Student: The target is a DNA-binding MarR family transcriptional regulator from Rudaeicoccus suwonensis.

Target sequence: MATMVTPESAAASRDEAAAHVTPRLLYTVKQLELAVRAAITQIVEPHDLTVTQYTALSVLARPRPQTVSDLARHSFVRAQSMSEVIGSLEERKLVRRRRYPQDRKRIYIELTAKGAKLLASLEDDMNGLEDAVFGGLTSSQRRRMSQWLGDARSKAEHLHT

Starting minibinder: MSFMAYRFLYYLNKFKKKHGKSKKGKKIYKEMKKKFKKAMKIKDEDEQVDKLRDLIYYLADFL

Tutor: All structures and outcomes here are computed, by comparing predicted interfaces, rather than measured.

Student: In the first trial, how is predicted binding affected by p.Asp46Gln and p.Ala60Gly? The binder's Asp46 hydrogen-bonds to the backbone of target Ala113, and its Ala60 rests on target Pro63.

Tutor: Positively, so this becomes the parent, the design later substitutions build on. Gln46 keeps the hydrogen bond and adds packing against target Thr112 and Ala113. Gly60 only grazes Pro63, while binder Met4 now meets target Ala116. The added packing may help, but neither substitution can be credited alone.

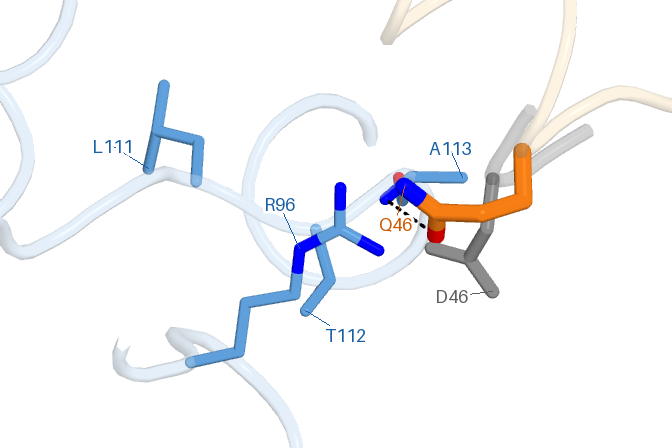
The p.Asp46Gln site near target Thr112 and Ala113, with the old side chain gray, the new one orange and target residues blue. In every panel, a dashed line is a polar contact in that particular model; a bond that most other predictions lack is treated as absent in the text.

Student: Binder Arg7 brushes target Ala61, and Tyr11 lies against target Pro63. With p.Arg7Gln and p.Tyr11Arg, is the binder predicted to hold on as well as before?

Tutor: No, far less well. Gln7 still brushes Ala61 and Arg11 still meets Pro63, so the contacts explain little. Possibly a flexible, charged chain suits proline less than an aromatic ring does.

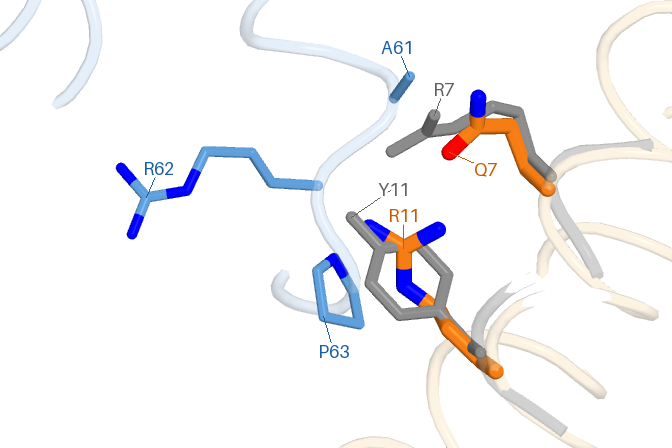
The p.Tyr11Arg and p.Arg7Gln sites near target Ala61, Arg62 and Pro63.

Student: If the binder carried p.Tyr11Trp and p.Gln46Tyr, would predicted binding get stronger? That replaces the ring on target Pro63 and the glutamine on target Thr112 and Ala113.

Tutor: No, it would weaken greatly, and no reliable bound arrangement emerges. Both new side chains are bulkier, so crowding at either site is plausible.

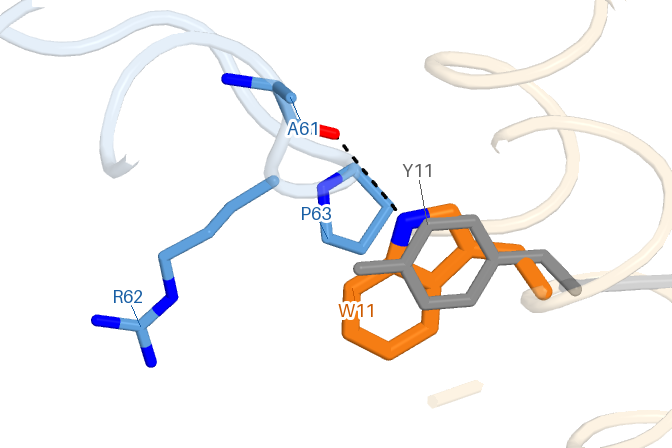
The p.Tyr11Trp site near target Ala61, Arg62 and Pro63.

Student: Binder Tyr6 and Lys14, in the first helix, make no lasting target contact. Are p.Tyr6Arg and p.Lys14Glu expected to enhance or reduce affinity?

Tutor: They are expected to enhance it, and both are carried forward. Arg6 forms a salt bridge with target Glu123, while Glu14 stays out of contact. The new charge pair is the likeliest reason, though it isn't tested alone.

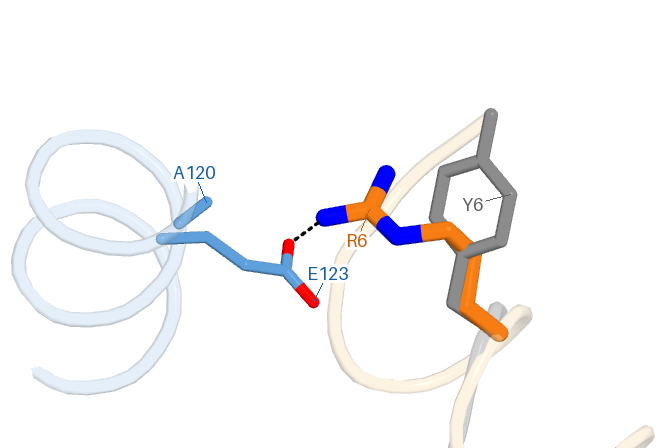
The p.Tyr6Arg site near target Ala120 and Glu123.

Student: Binder Met4 sits on target Ala116, and Gln46 on target Thr112 and Ala113. Is the variant with p.Met4Glu and p.Gln46Asn a stronger predicted binder than the parent?

Tutor: No, much weaker, and the model cannot place it with confidence. Asparagine resembles the original aspartate in size, so I suspect Glu4, which would put a charge against a nonpolar patch.

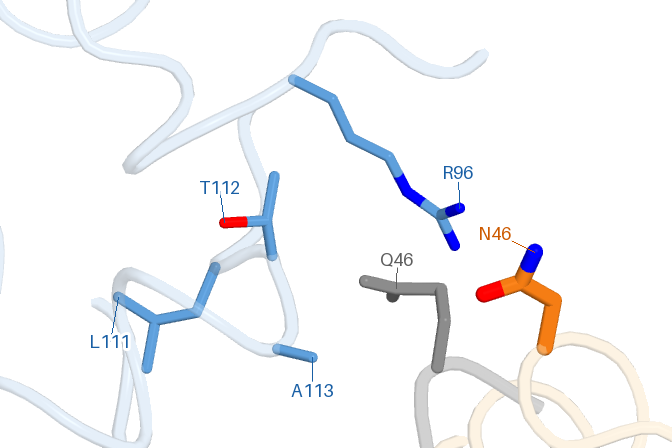
The p.Gln46Asn site near target Arg96, Thr112 and Ala113.

Student: Suppose someone swapped in p.Arg6Lys and p.Gln46Asp, changing the partners of target Glu123 and of target Thr112 and Ala113. Would that be a predicted upgrade?

Tutor: No, more of a wash, so the parent stays. Lys6 keeps the salt bridge, and Asp46 keeps the backbone hydrogen bond without the packing. That suggests glutamine's extra packing may not be what drives the first trial's gain.

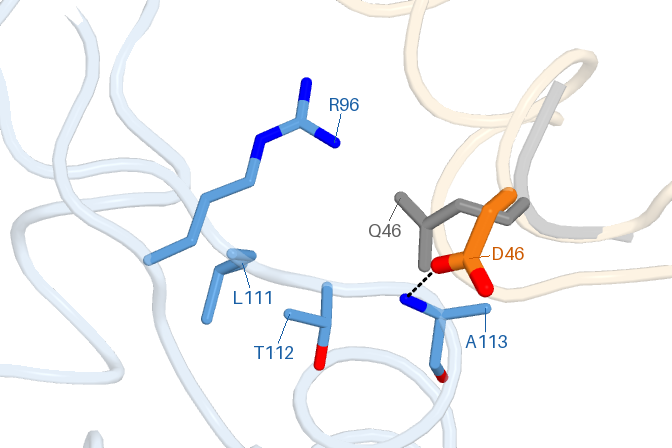
The p.Gln46Asp site near target Arg96, Thr112 and Ala113.

Student: Binder Glu45 pairs with target Lys117, next to Gln46 on target Thr112 and Ala113. How is modelled binding affected by p.Glu45Asp and p.Gln46Glu?

Tutor: It isn't, really. Asp45 keeps its salt bridge, and Glu46 keeps glutamine's contacts while adding a bridge to target Arg96. An exposed charge pair may gain little over contact with water.

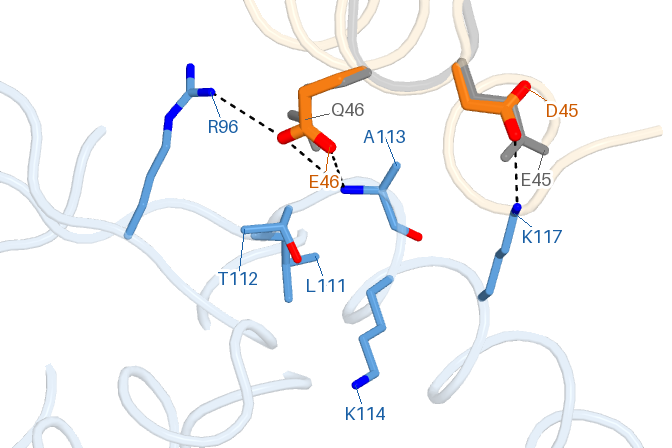
The p.Gln46Glu and p.Glu45Asp sites near target Arg96, Thr112, Ala113 and Lys117.

Student: Binder Phe3 nestles among target Ala61, Ala116, Leu119 and Ala120, and Gly60 grazes target Pro63 and Arg64. With p.Phe3Lys and p.Gly60Leu, does the modelled binder still hold on as well?

Tutor: No, far less well, with no trustworthy placement on the target. Lysine would bring charge into a hydrophobic patch, and leucine might crowd the loop. Either could be responsible.

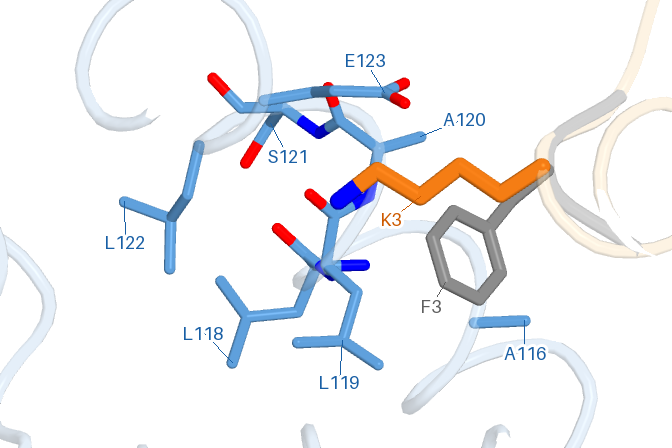
The p.Phe3Lys variant laid onto the parent's pose, near target Ala116, Leu119 and Ala120.

Student: Binder Met4 touches target Ala116, and Ile56 touches target Pro63. With p.Met4His and p.Ile56Tyr, would predicted binding get stronger?

Tutor: No, it would weaken sharply. His4 meets target Leu111 instead of Ala116, while Tyr56 stays on Pro63. Rigid, partly polar rings may fit these spots worse than the aliphatic chains they replace.

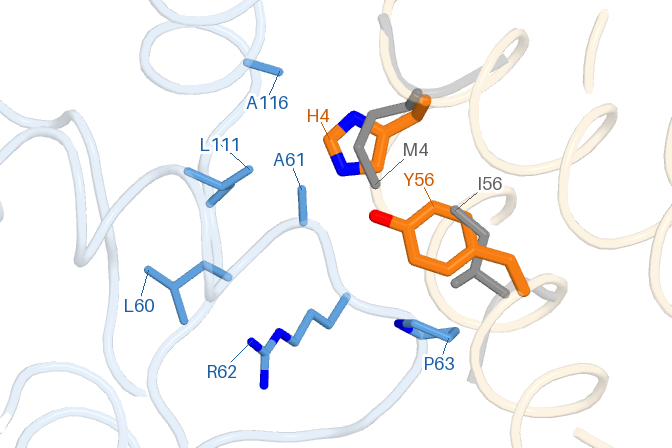
The p.Ile56Tyr and p.Met4His sites near target Pro63, Leu111 and Ala116.

Student: Binder Arg7 hardly reaches target Ala61, and Met40, in the second helix, has no stable target contact. Are p.Arg7Leu and p.Met40Leu expected to enhance or reduce affinity?

Tutor: They are expected to enhance it, giving a new parent. Leu7 packs against Ala61, and binder Tyr11 gains a hydrogen bond to that alanine's backbone. Leucine probably suits the small nonpolar surface better than arginine. Leu40 makes no contact, though it could act through the fold.

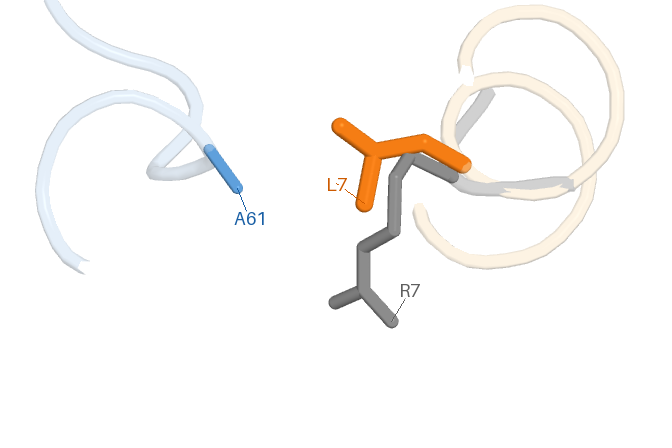
The p.Arg7Leu site near target Ala61.

Student: Neither binder Ser22, in a loop, nor Glu31, in the second helix, steadily touches the target. Do p.Ser22Thr and p.Glu31Lys make a stronger predicted binder?

Tutor: No, an equivalent one. Both remain out of contact. The salt bridge from binder Asp54 to target Arg98 disappears, apparently at little cost.

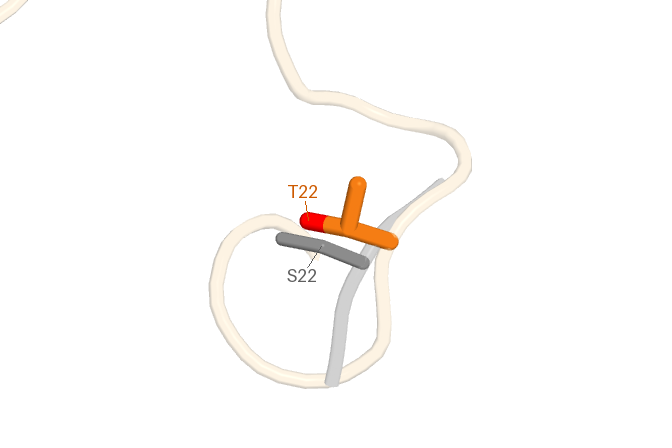
The p.Ser22Thr site, with no target residue close enough to draw.

Student: Binder Ile56 lies on target Pro63, and Tyr57 spans target Pro63, Arg64, Pro65 and Tyr100. Would swapping in p.Ile56Leu and p.Tyr57Arg be a predicted upgrade?

Tutor: No, a large downgrade. Leu56 keeps Pro63, but Arg57 retains only Pro65 and Tyr100. Binder Tyr11 also loses its hydrogen bond, and binder Asp50 is no longer close to the like-charged target Glu110. Losing the ring across this proline-rich, positive loop seems the likelier cause, though leucine's different branching could matter.

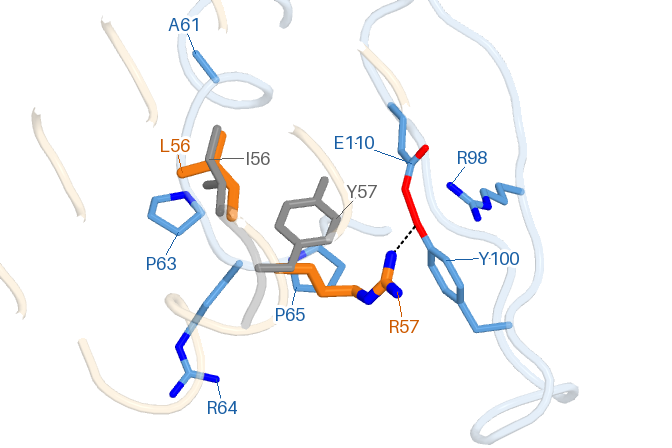
The p.Tyr57Arg and p.Ile56Leu sites near target Pro63, Arg64, Pro65 and Tyr100.

Student: Binder Met4 and Val49 rest on target Ala116 and Ala113, respectively. How is predicted binding affected by p.Met4Leu and p.Val49Met?

Tutor: Very negatively. Leu4 loses steady contact. Met49 reaches target Thr112 as well as Ala113, while binder Gln46 loses its Thr112 packing and its backbone hydrogen bond. Perhaps the longer methionine displaces Gln46 while leucine falls short of Ala116.

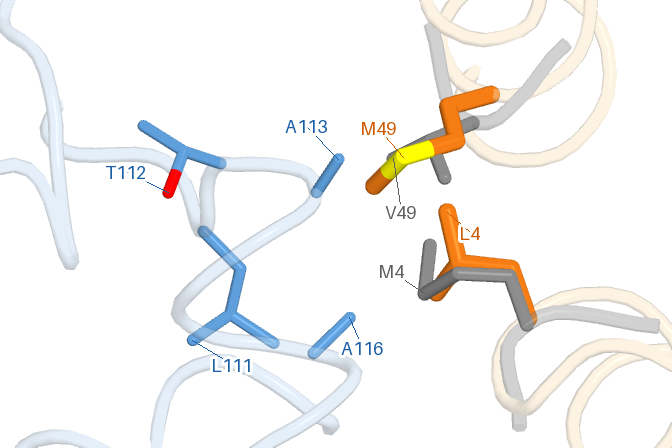
The p.Val49Met and p.Met4Leu sites near target Thr112, Ala113 and Ala116.

Student: Binder Glu31 is off the interface, while Glu45 lies against target Ala113 and Lys117 and pairs with the lysine. With p.Glu31Lys and p.Glu45Asp, is the binder predicted to hold on as well?

Tutor: Yes, about as well. Lys31 makes no contact, and Asp45 loses the salt bridge, only skimming Ala113. Binder Gly60 gains a backbone hydrogen bond to target Arg64, so either that compensates or the bridge matters little.

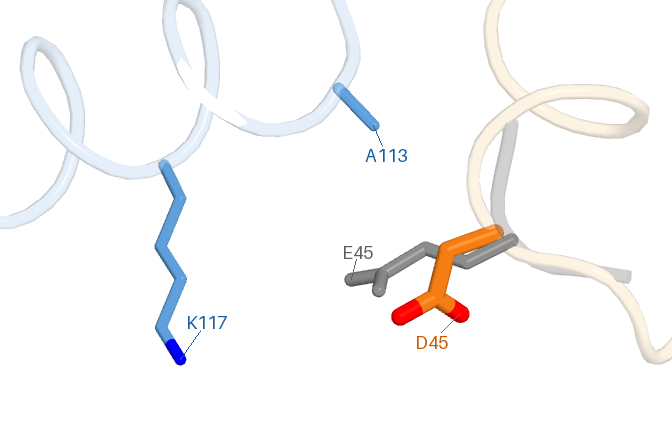
The p.Glu45Asp site near target Ala113 and Lys117.

Student: Binder Phe3 covers target Ala61, Ala116, Leu119 and Ala120, and Arg6 pairs with target Glu123. With p.Phe3Tyr and p.Arg6Lys, would modelled binding get stronger?

Tutor: No, it would stay about the same. Tyr3 keeps all those contacts except Ala61, and Lys6 keeps its salt bridge, though binder Asp54 again loses target Arg98. An aromatic ring and a positive charge seem to suffice.

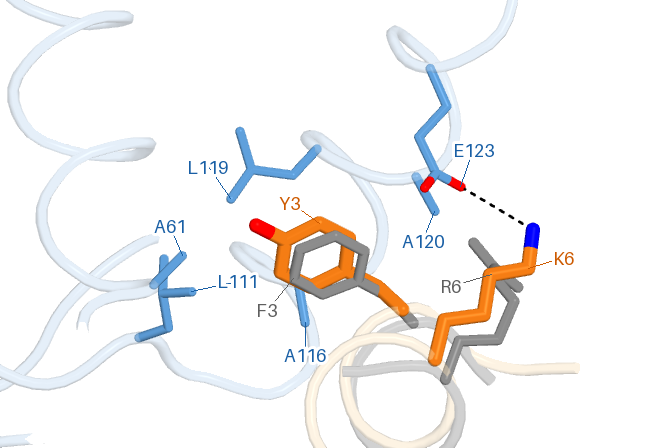
The p.Phe3Tyr and p.Arg6Lys sites near target Ala61, Ala116, Leu119, Ala120 and Glu123.

Student: Binder Met1 and Phe15 have no persistent target contact. Are p.Met1Leu and p.Phe15Val expected to enhance or reduce affinity?

Tutor: They are expected to do neither. The new residues also stay clear of the target, which probably explains it.

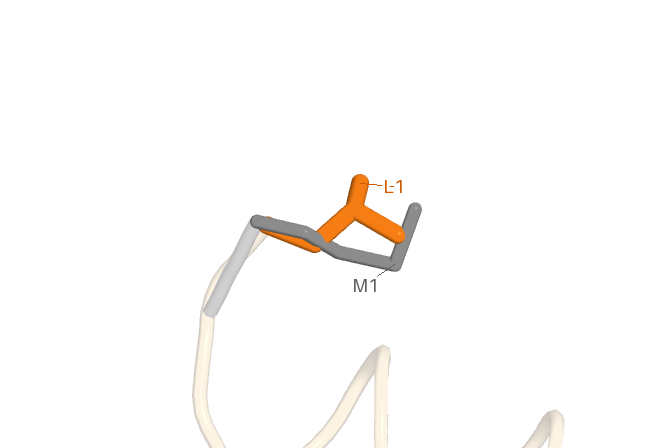
The p.Met1Leu site, with no target residue close enough to draw.

Student: Binder Glu45 touches target Ala113 and pairs with target Lys117, and Asp54 pairs with target Arg98. Is the variant with p.Glu45Asp and p.Asp54Glu a stronger predicted binder?

Tutor: No, equivalent. Asp45 keeps the salt bridge without the packing, and Glu54 has no steady contact. Again the Arg98 bridge looks dispensable.

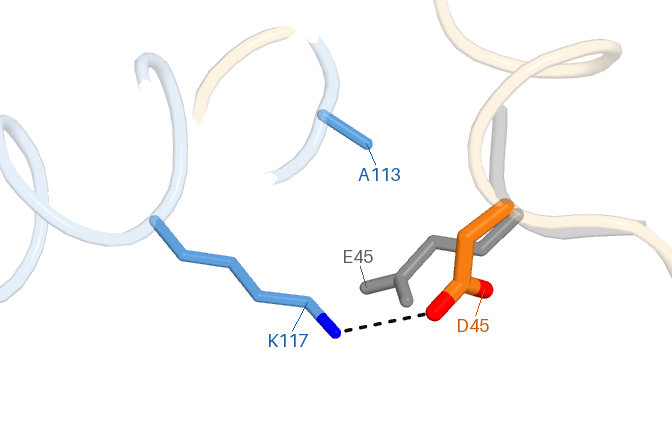
The p.Glu45Asp site near target Ala113 and Lys117.

Student: Which design comes out best overall?

Tutor: The parent from the tenth trial, carrying p.Tyr6Arg, p.Arg7Leu, p.Lys14Glu, p.Met40Leu, p.Asp46Gln and p.Ala60Gly. It is predicted to bind far better than the start, with a confidently modelled interface.

Final sequence: MSFMARLFLYYLNEFKKKHGKSKKGKKIYKEMKKKFKKALKIKDEQEQVDKLRDLIYYLGDFL

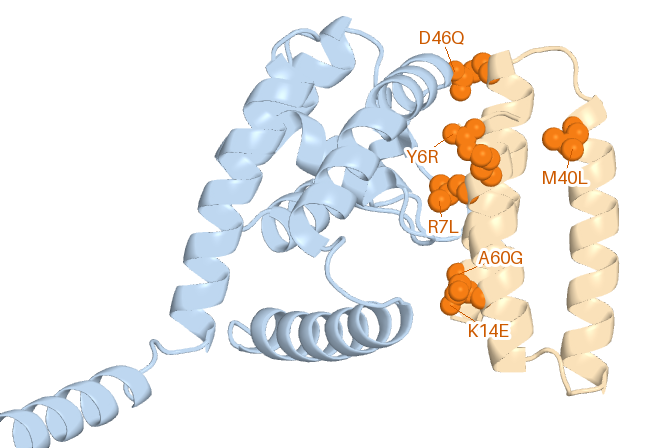
The whole final complex, with the target pale blue, the binder pale orange and side chains that differ from the start as orange spheres.

Student: What does this target want from a binder?

Tutor: The predictions favor nonpolar packing from the binder's first and third helices. In the first, they favor phenylalanine or tyrosine at 3 over target Ala116, Leu119 and Ala120, methionine at 4 on Ala116, leucine at 7 on Ala61, and tyrosine at 11 against Ala61 through Pro63. Arginine or lysine at 6 pairs with target Glu123.

In the third helix, they favor Val49 on target Ala113, with Ile56 and Tyr57 on the target's Pro63 loop. Position 46 accepts glutamine, glutamate or aspartate, each bonding to the Ala113 backbone. Binder Asp50 and Arg53 pair with target Arg96 and Glu110 but go untested, and the salt bridges from 45 and 54 look optional.

The predictions disfavor charge at 3, 4, 11 or 57, extra bulk at 11, 46, 49, 56 or 60, and even mild replacements of Met4. Those warnings all come from paired substitutions, so the blame on any single position remains an inference.